Target, a cysteine hydrolase from Actinomycetes (possibly one domain of it): MPGTALLEIDFQGWIVALVDDPAVVTRAERVRVAQRARGAHLFCLRYLDADGGERGDPRSAEARFIPALAPPADALVLSKSGRDAFDDPDLETNLRIRGVAHVVLTGLLTDHGVLHAARSAHRLGFEVTVIADACRSDTAANHDAGLRALTSLGAHVR
Starting binder, an 89-residue minibinder: GKKKEEEKKQSLKNFLLLIYELLTKRGKKPEDVSEKSIEEAIEDFKKENPEGYELVMKQYEKLKKEYGIPKLTKYAKDFFEEMWKKQNQ

Predicted complex (target, then binder):
């Protein structure tokens, strides 16, 4: 699917441990398979603490990508220390280089990193789809609030 | 440390993937990968995407300094061959 990128937000050990529903990982795996089969570009995004420690070390069990969603060789991997993946201008540039006009978001947490990235992508002129079942938060209430905020900003929540 | 080394590996891999994409867009095959073909692909890309060109050139200059042209070119060729095998299996 030319013109589409799948952005997977923060499927890392310590962040997955925060959510009530670890089955989100299996659902995200299914979304990855489907999107790649349609030709979408895969971007695996991760949070690394600026101050170091386990959560700043990409090889640590805390900060590494969960093995089920380890980036394949043809995935672009970008790291961030802030709330919004688009704060690094390289993300937008790498999307534009590949002719992406549509971003599909999965990830953690629905009401934090996913919401921030969706808002920025929308502002930057990308069409935004969020796969609700492949996003999760620390509570169902926060997840539902995140989905409402995503809908309100103009993302297609599916 | 091991953390910095892993981040360097990932940065290199992201660049090699970009080079693979630029070369395949130009119809190149593994045997075509060279310093010359890489640089030609980057220069041709400038016409299509000037902002993307600036990103690619910044990364290329940094990596040339880090690894040297012969080694970087070998990494690009090896990565291209690995990706080529996967697509043709």
């Amino acid at each position: 699917m030319p013109g589409t990128a799948l952005l997977e937000i923060d499927f890392q050990g310590w962040i997955v441990a925060l959510v009530d529903d670890p089955a989100v990982v299996t659902r995200a795996e299914r979304v990855r398979v489907a999107q790649r089969a349609r030709g979408a570009h895969l971007f695996c995004l991760r949070y690394l603490d600026a101050d170091g420690g386990e959560r700043g070390d990409p090889r640590s069990a805390e900060a590494r990508f969960i093995p089920a969603l380890a980036p394949p060789a043809d995935a672009l991997v970008l790291s961030k220390s802030g709330r919004d993946a688009f704060d690094d201008p390289d993300l937008e540039t790498n999307l534009r280089i590949r002719g992406v006009a549509h971003v599909v978001l999965t990830g953690l947490l629905t009401d934090h990193g996913v919401l921030h990235a969706a808002r920025s992508a929308h502002r930057l002129g990308f069409e935004v789809t969020v796969i609700a079942d492949a996003c999760r938060s620390d509570t169902a209430a926060n997840h539902d609030a995140g989905l409402r905020a995503l809908t309100s900003l103009g993302a297609h929540v599916r | 440390g091991k953390k910095k080394e892993e981040e360097k590996k990932q940065s290199l891999k992201n660049f090699l993937l970009l080079i693979y994409e630029l070369l395949t867009k130009r119809g190149k095959k593994p045997e075509d990968v060279s310093e010359k073909s890489i640089e030609e692909a980057i220069e041709d890309f400038k016409k299509e995407n000037p902002e993307g060109y600036e990103l690619v050139m910044k990364q290329y200059e940094k990596l040339k300094k880090e690894y040297g042209i012969p080694k970087l070119t070998k990494y690009a060729k090896d990565f291209f061959e690995e990706m080529w095998k996967k697509q043709n299996q």

Every structure and every verdict on binding below comes from a structure prediction model's estimate of how well each variant's interface holds together; none of it has been measured.

## K2->R

Our first template is the starting binder itself. K2 sits near the beginning of helix 1, where it only just reaches the target's R59. Replace it with arginine, and one positive side chain gives way to a larger one. Is binding to the target enhanced by the K2->R variant? No, it is predicted to be essentially unaltered, so the template stays as it is. R2 now lies against the target's R59, a fuller contact than before. But both side chains are positive, and that repulsion may cancel whatever the extra contact offers.

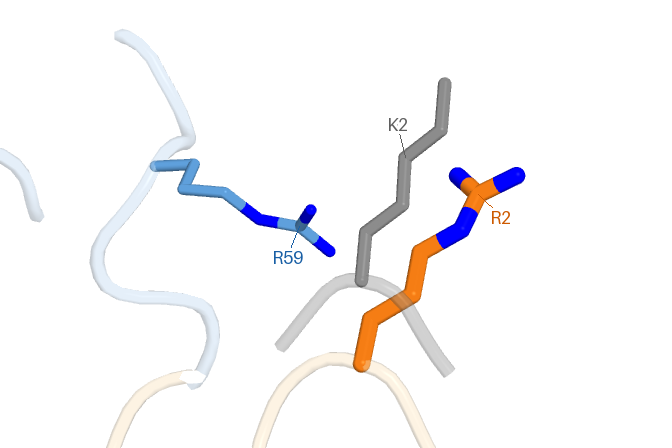
K2->R beside the target's R59, with the old side chain in gray, the new one in orange and the target's residues in blue. Throughout, dashed lines are the polar contacts of just the one model drawn; a bond that most other predictions lack is treated as absent in the text.

## E21->Q

Further along helix 1, the template's E21 forms a salt bridge with the target's R98. Glutamine has nearly the same shape but carries no charge. Might the E21->Q variant be expected to bind the target more poorly? No; predicted binding is about the same, and the template is kept. Q21 still forms a hydrogen bond to the target's R98, and elsewhere the binder's N49 picks up one to the backbone of the target's R96. Perhaps a neutral polar partner is enough for R98 here, though the gain at N49 could also be helping to hold the balance.

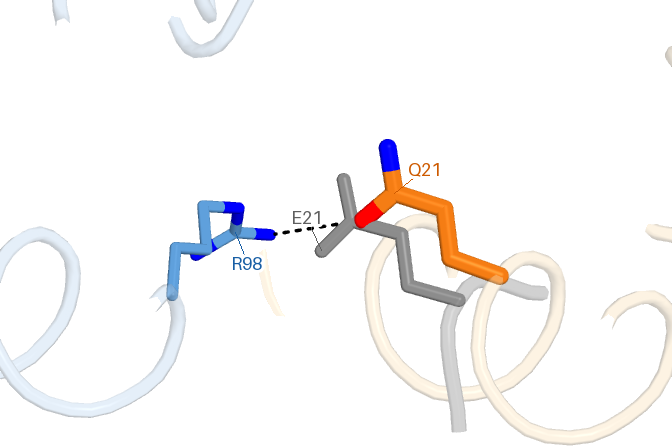
E21->Q facing the target's R98.

## E6->S/E51->A

Two replacements now come together. E6, on helix 1, lies against the target's P58 and R59. E51, on helix 3, has no steady contact with the target. Should we expect E6->S/E51->A to boost binding? No, the prediction shows no real change, and the template stands. The short S6 keeps only a slight touch on the target's P58, and A51 contacts nothing, as E51 did before it. N49 again gains a hydrogen bond to the backbone of the target's R96, which may offset the contact lost at position 6. With two replacements made at once, we can't say what each contributes.

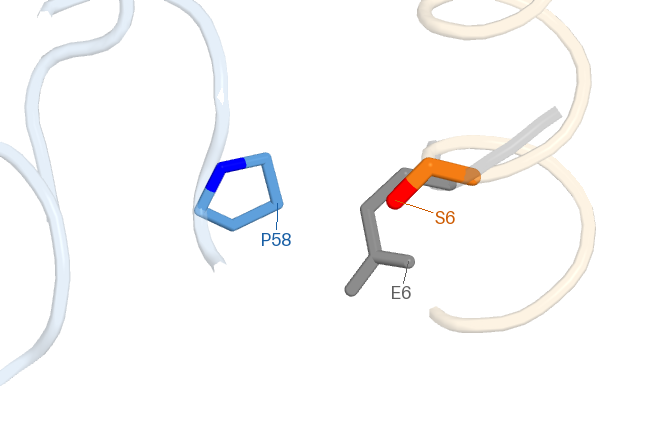
E6->S near the target's P58.

## F45->Y

F45, on helix 2, rests its ring against the target's I97. Tyrosine keeps an aromatic ring and adds a hydroxyl group. Does F45->Y improve binding, or is it a liability? Neither; it is predicted to be neutral, and the template doesn't change. Y45 now makes a hydrogen bond to the backbone of the target's I97, in place of the old packing against that residue. One kind of contact has been traded for another, which plausibly explains why the balance barely moves.

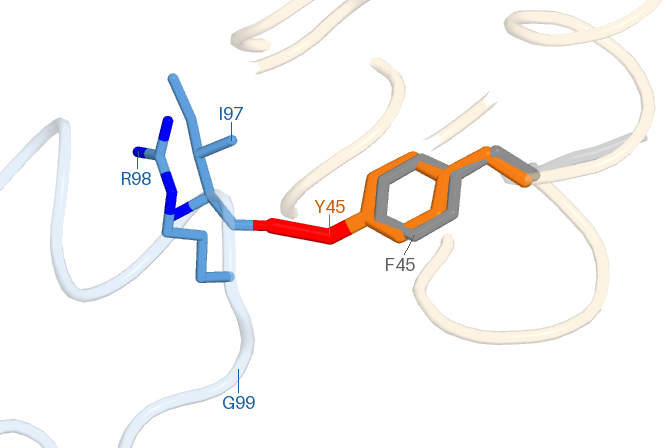
F45->Y by the target's I97, R98 and G99.

## K3->E

K3 is near the start of helix 1, packed against the target's G56 and P58. Glutamate reverses its charge. Suppose K3->E were present. Would this binder become a poorer binder of the target? No, it is predicted to be about as good as before, and the template is retained. That may surprise you, because E3 now lies against the target's D57, negative beside negative. We might have expected a penalty, and the contacts don't explain why none appears. One possibility is that K3's own contacts contribute little in this template, leaving little to lose.

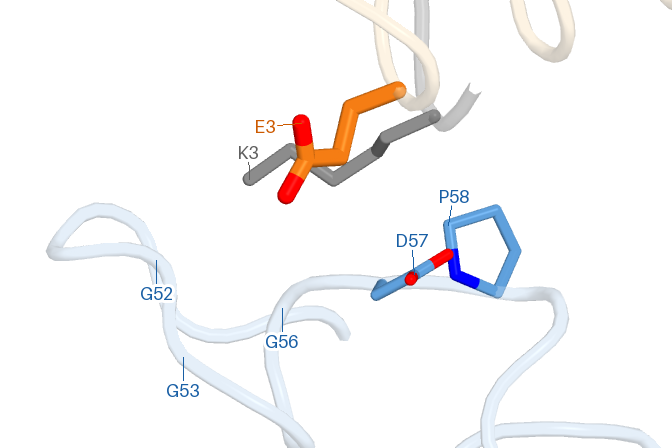
K3->E near the target's G52, G53, G56, D57 and P58.

## L17->H/N49->W

L17, in the middle of helix 1, packs against the target's D74. N49, in a loop, only grazes the target's R96 and I97. Here the first becomes histidine and the second tryptophan, a much larger residue. Is binding to the target enhanced by the L17->H/N49->W variant? No, the model predicts it to be far weaker, so the template remains.

Yet the list of contacts grows. H17 hydrogen-bonds to the target's R98 and to the backbone of D74, and packs on L76. W49 covers the target's E92, T93 and R96. The binder's L22, K25 and L55 find new partners too. The whole binder also shifts on the target, and bulky W49 may be what pushes it, but the pair can't be separated. The lesson is that more contacts need not mean a better predicted interface.

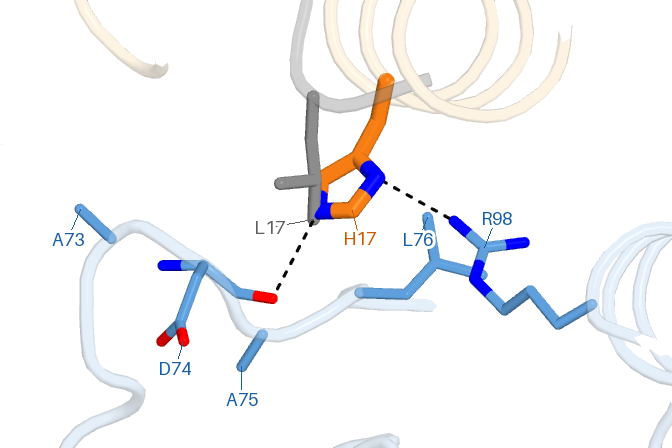
L17->H among the target's A73, D74, A75, L76 and R98.

## S11->K

S11, on helix 1, has no steady contact with the target. Lysine is long and positively charged. Might the S11->K variant be expected to bind the target more poorly? No; it is predicted to bind better, and it becomes the new template. K11 reaches the target's D90 and forms a salt bridge, so an idle position now has a partner of opposite charge. That is the likeliest reason for the gain. Two other side chains also gain hydrogen bonds to the target's backbone: K3 at L48 and N49 at R96.

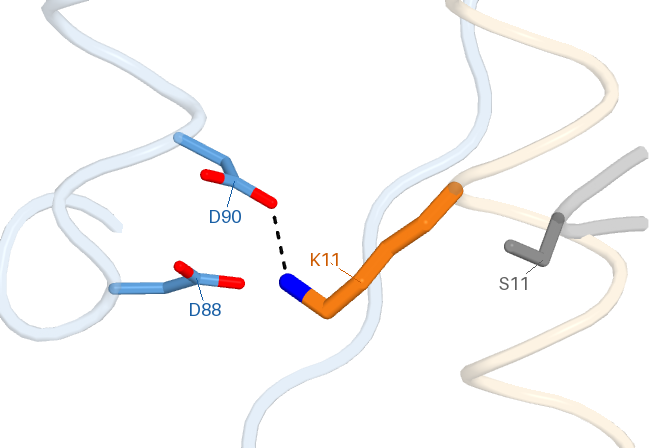
S11->K reaching towards the target's D88 and D90.

## K3->R/E40->K

In the template that carries K11, K3 makes hydrogen bonds to the target's S81 and to the backbone of L48. E40, on helix 2, touches nothing on the target. Arginine goes in at 3 and lysine at 40. Should we expect K3->R/E40->K to boost binding? Yes, the prediction is a boost, and both replacements enter the template. R3 keeps the two earlier hydrogen bonds, adds one to the backbone of the target's D49, and packs against L48. Arginine has more hydrogen-bonding groups than lysine, which suits a spot with several polar partners. K40 still touches nothing, so the contacts point to R3, but the pair was never split.

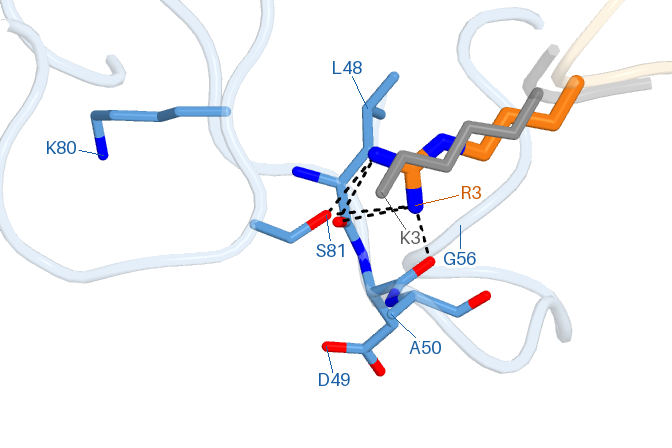
K3->R among the target's L48, D49, A50, G56, K80 and S81.

## F45->L/V56->A

F45 on helix 2 and V56 on helix 3 both pack against the target's I97. Each now gets a smaller hydrophobic residue. Does F45->L/V56->A improve binding, or is it a liability? It is predicted to improve binding, and the template takes up both replacements. The direct contacts don't grow: L45 only brushes the target's I97, while A56 still packs on it. The new contacts come from their neighbors, as the binder's E51 and L55 now lie against the target's R96. Less bulk near I97 may let helix 3 settle more closely, though we can't tell which replacement matters more.

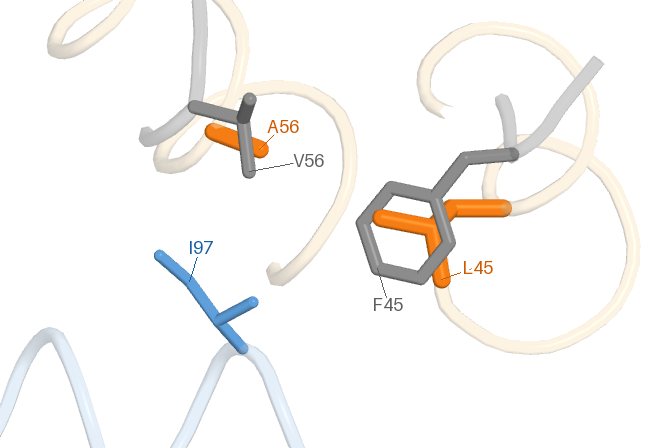
F45->L and V56->A around the target's I97.

## L17->Y

In the current template L17 packs against the target's D74, A75 and L76. Tyrosine is larger and ends in a polar hydroxyl. Suppose L17->Y were present. Would this binder become a poorer binder of the target? Yes, a poorer one by prediction, and the template keeps its leucine. Y17 gains a hydrogen bond to the backbone of the target's D74 and still packs on D74 and L76, but it loses A75. The neighboring K13 also loses its hydrogen bonds to the backbone of the target's A73 and A75. The larger side chain probably fits this small patch less neatly. This is a single replacement, so the predicted loss belongs to it alone.

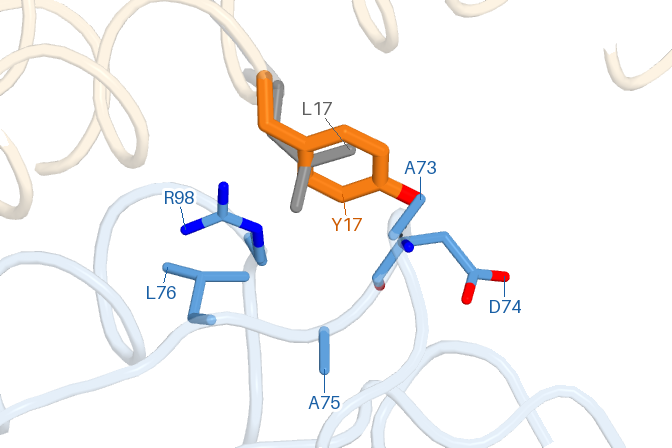
L17->Y against the target's A73, D74, A75, L76 and R98.

## K25->A/Q59->M

K25, on helix 1, has no steady contact with the target. Q59, on helix 3, only skims the target's T93, N94 and I97. Is binding to the target enhanced by the K25->A/Q59->M variant? No, it is predicted to be essentially unaltered, and the template carries on unchanged. M59 now packs on the target's T93, while K13 loses its hydrogen bond to the backbone of A75. A small gain in one place and a small loss in another could well cancel out.

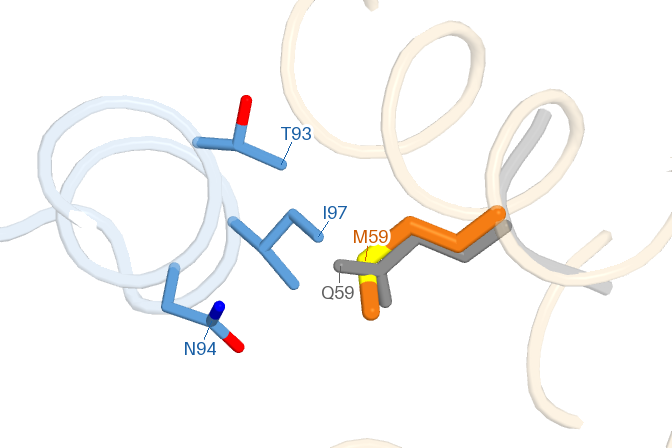
Q59->M near the target's T93, N94 and I97.

## E51->D/G52->Q

E51 packs against the target's R96, and its helix 3 neighbor G52 lightly touches R96 and I97. Aspartate is one carbon shorter than glutamate; glutamine is far larger than glycine. Might the E51->D/G52->Q variant be expected to bind the target more poorly? Yes, poorer binding is predicted, so the template stays. D51 no longer touches the target, while Q52 packs on I97. N49 loses its hydrogen bonds to the backbone of the target's R96 and I97, and L17 loses A75. A bulkier residue beside the N49 loop may disturb it, but the shortened D51 could share the blame.

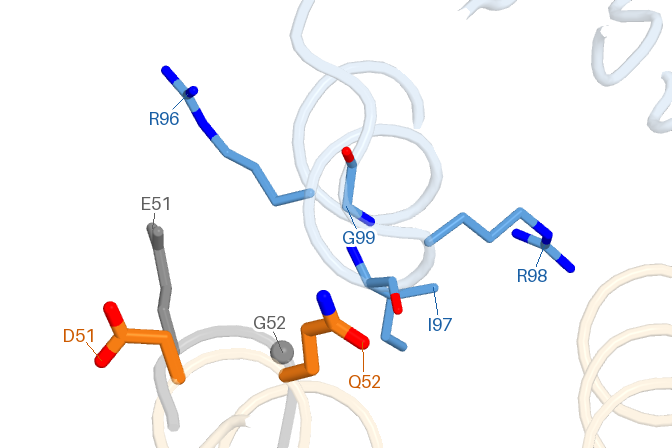
E51->D and G52->Q near the target's R96, I97, R98 and G99.

## L17->Y/L55->S

The tyrosine at 17 returns, this time with a partner. L55, on helix 3, packs against the target's T93, R96 and I97, and small, polar serine takes its place. L17 still covers D74, A75 and L76. Should we expect L17->Y/L55->S to boost binding? No, a large decline is predicted, and the template is untouched. Y17 again gives up A75. S55 keeps only T93, and the binder's E51 loses R96, though R3 gains contact with P58. L17->Y alone was predicted to be worse, but not this much worse, so losing the greasy side chain at 55 probably adds its own cost.

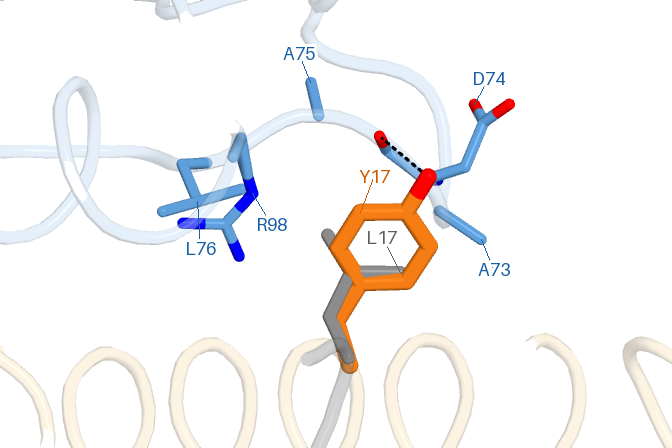
L17->Y, from the double mutant, against the target's A73, D74, A75, L76 and R98.

## A56->V/M83->L

Valine goes back in at 56, where A56 packs on the target's I97, but now with L45 nearby instead of F45. On helix 4, M83 packs on the target's A73 and D74, and leucine replaces it. Does A56->V/M83->L improve binding, or is it a liability? The prediction makes it a liability, and the template is kept. Both new residues still touch the same target residues as the old ones. What disappears is the packing of the binder's E51 and L55 on the target's R96, despite a new hydrogen bond from Q87 to D74. Valine's extra bulk may hold helix 3 back, though the change at 83 can't be ruled out.

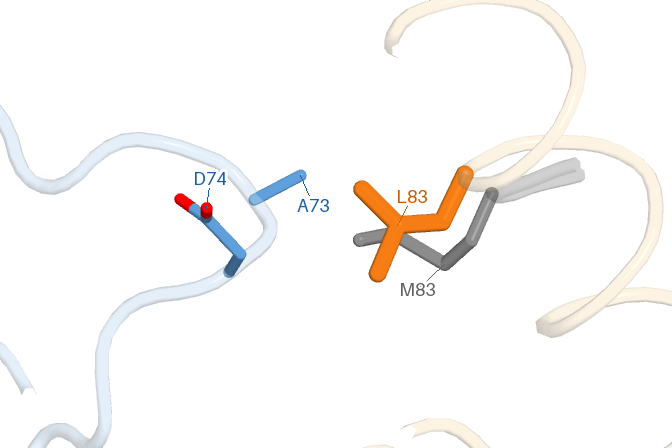
M83->L beside the target's A73 and D74.

## L17->K/L55->F

Both leucines change again. L17 packs on the target's D74, A75 and L76, and L55 on T93, R96 and I97. One becomes a charged lysine, the other a bulkier phenylalanine. Suppose L17->K/L55->F were present. Would this binder become a poorer binder of the target? Yes, poorer by prediction, and the template holds. K17 hydrogen-bonds to the backbone of the target's D74 but loses A75. F55 spreads over D90, T93, N94 and I97 but leaves R96. K13 and N49 also lose hydrogen bonds to the target's backbone. A charged side chain probably suits the patch under position 17 less well than leucine, but F55 may matter too.

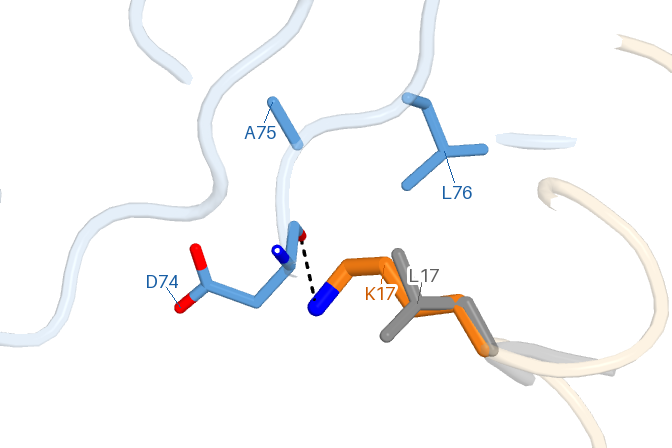
L17->K by the target's D74, A75 and L76.

## E21->R/Q59->E

E21 holds its salt bridge with the target's R98, and Q59 only skims T93, N94 and I97. Arginine at 21 reverses the charge; glutamate at 59 adds one. Is binding to the target enhanced by the E21->R/Q59->E variant? No, it is predicted to be diminished, and the template remains. Neither new side chain keeps a steady contact. The binder's L17 loses A75 and its L55 loses T93, while the backbone of N14 gains a hydrogen bond to R98. Positive R21 facing positive R98 is the likeliest problem, although E59 came along with it.

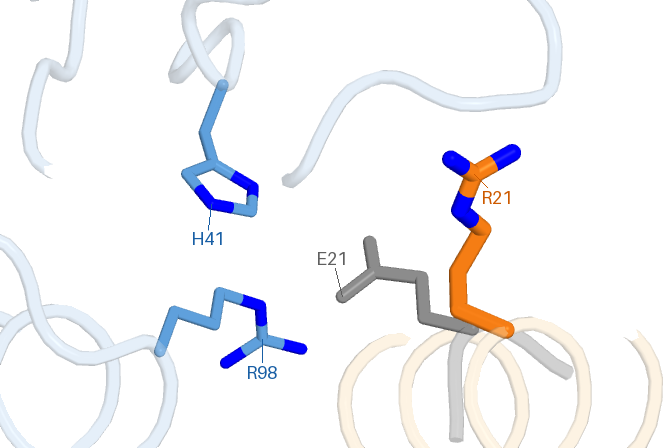
E21->R near the target's H41 and R98.

## L17->E/M83->Q

L17 and M83 both press on the target's D74; L17 also covers A75 and L76, and M83 covers A73. Glutamate and glutamine replace them. Might the L17->E/M83->Q variant be expected to bind the target more poorly? Yes, poorer binding is predicted, and the template is unchanged. E17 keeps only the target's D74, a residue of its own charge, and Q83 barely grazes A73. Two hydrophobic side chains have become polar where hydrophobic contact was being made, which probably costs binding, though we can't weigh one against the other.

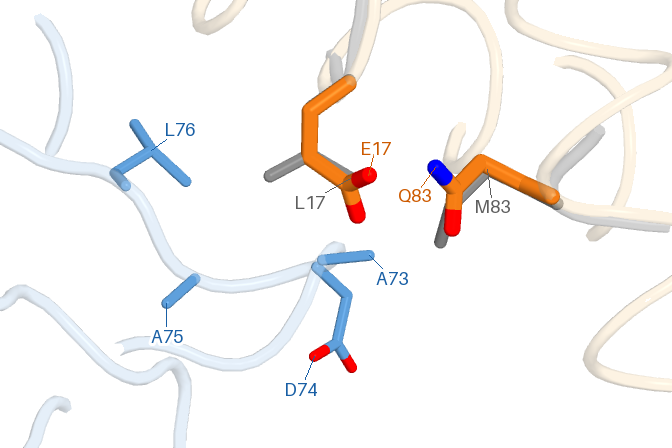
L17->E and M83->Q around the target's A73, D74, A75 and L76.

## R3->E/K11->A

R3 hydrogen-bonds to the target's S81 and to the backbone of L48, and packs on L48. K11 holds the salt bridge with D90. Glutamate and alanine replace them. Should we expect R3->E/K11->A to boost binding? No, a decline is predicted, and the template stands. E3 makes only faint contact with the target's G52 and G56, and A11 is too short to reach D90. Glutamate at 3 looked neutral in the first template, but there K3 had no hydrogen bonds to lose. Here the lost polar contacts probably account for the drop, without telling us how the two positions share it.

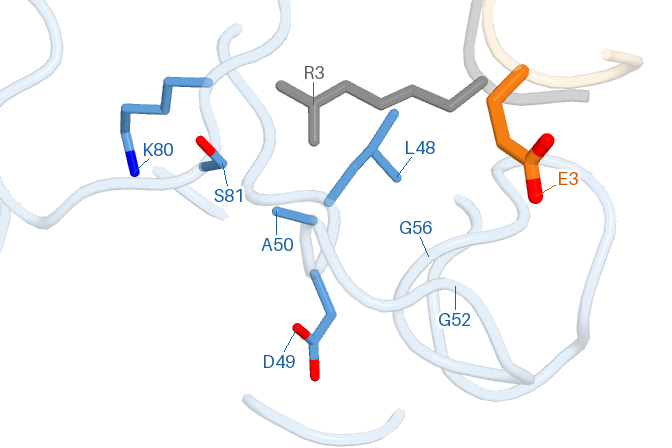
R3->E among the target's L48, D49, A50, G52, G56, K80 and S81.

## What this target wants

The best design overall is therefore the template with K3->R, S11->K, E40->K, F45->L and V56->A, predicted to bind far better than the starting binder.

Final binder: GKRKEEEKKQKLKNFLLLIYELLTKRGKKPEDVSEKSIEKAIEDLKKENPEGYELAMKQYEKLKKEYGIPKLTKYAKDFFEEMWKKQNQ

So what do the predictions favor? On helix 1, a long positive side chain at 11 to meet the target's D90, the clearest single gain, and arginine at 3 for L48 and S81. At 17 they favor leucine against D74, A75 and L76: histidine, tyrosine, lysine and glutamate all come out worse, though only tyrosine was tested alone. At 21, glutamate or glutamine can serve R98; arginine looks unwise.

Around the target's R96 and I97, the predictions favor small hydrophobic residues at 45 and 56, leucine at 55, and asparagine at 49 to reach the backbone. The evidence here comes mostly from paired replacements, so hold it more loosely. The same goes for methionine at 83, against A73 and D74. Positions 2, 25 and 59 offer little to gain from what was tried.

What should a designer avoid? Polar or oversized side chains in the hydrophobic contacts, extra bulk around the 49 loop and helix 3, and positive charge facing R98. And don't simply count contacts: the model's view of the whole fit can fall even as the list grows.

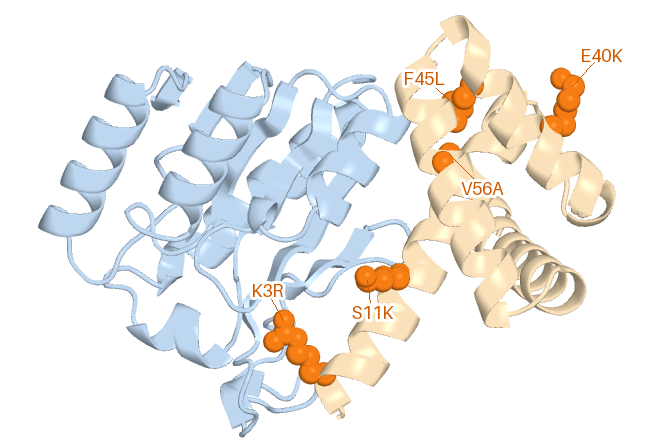
The whole final complex, target in pale blue and binder in pale orange, with the side chains that differ from the starting binder shown as orange spheres.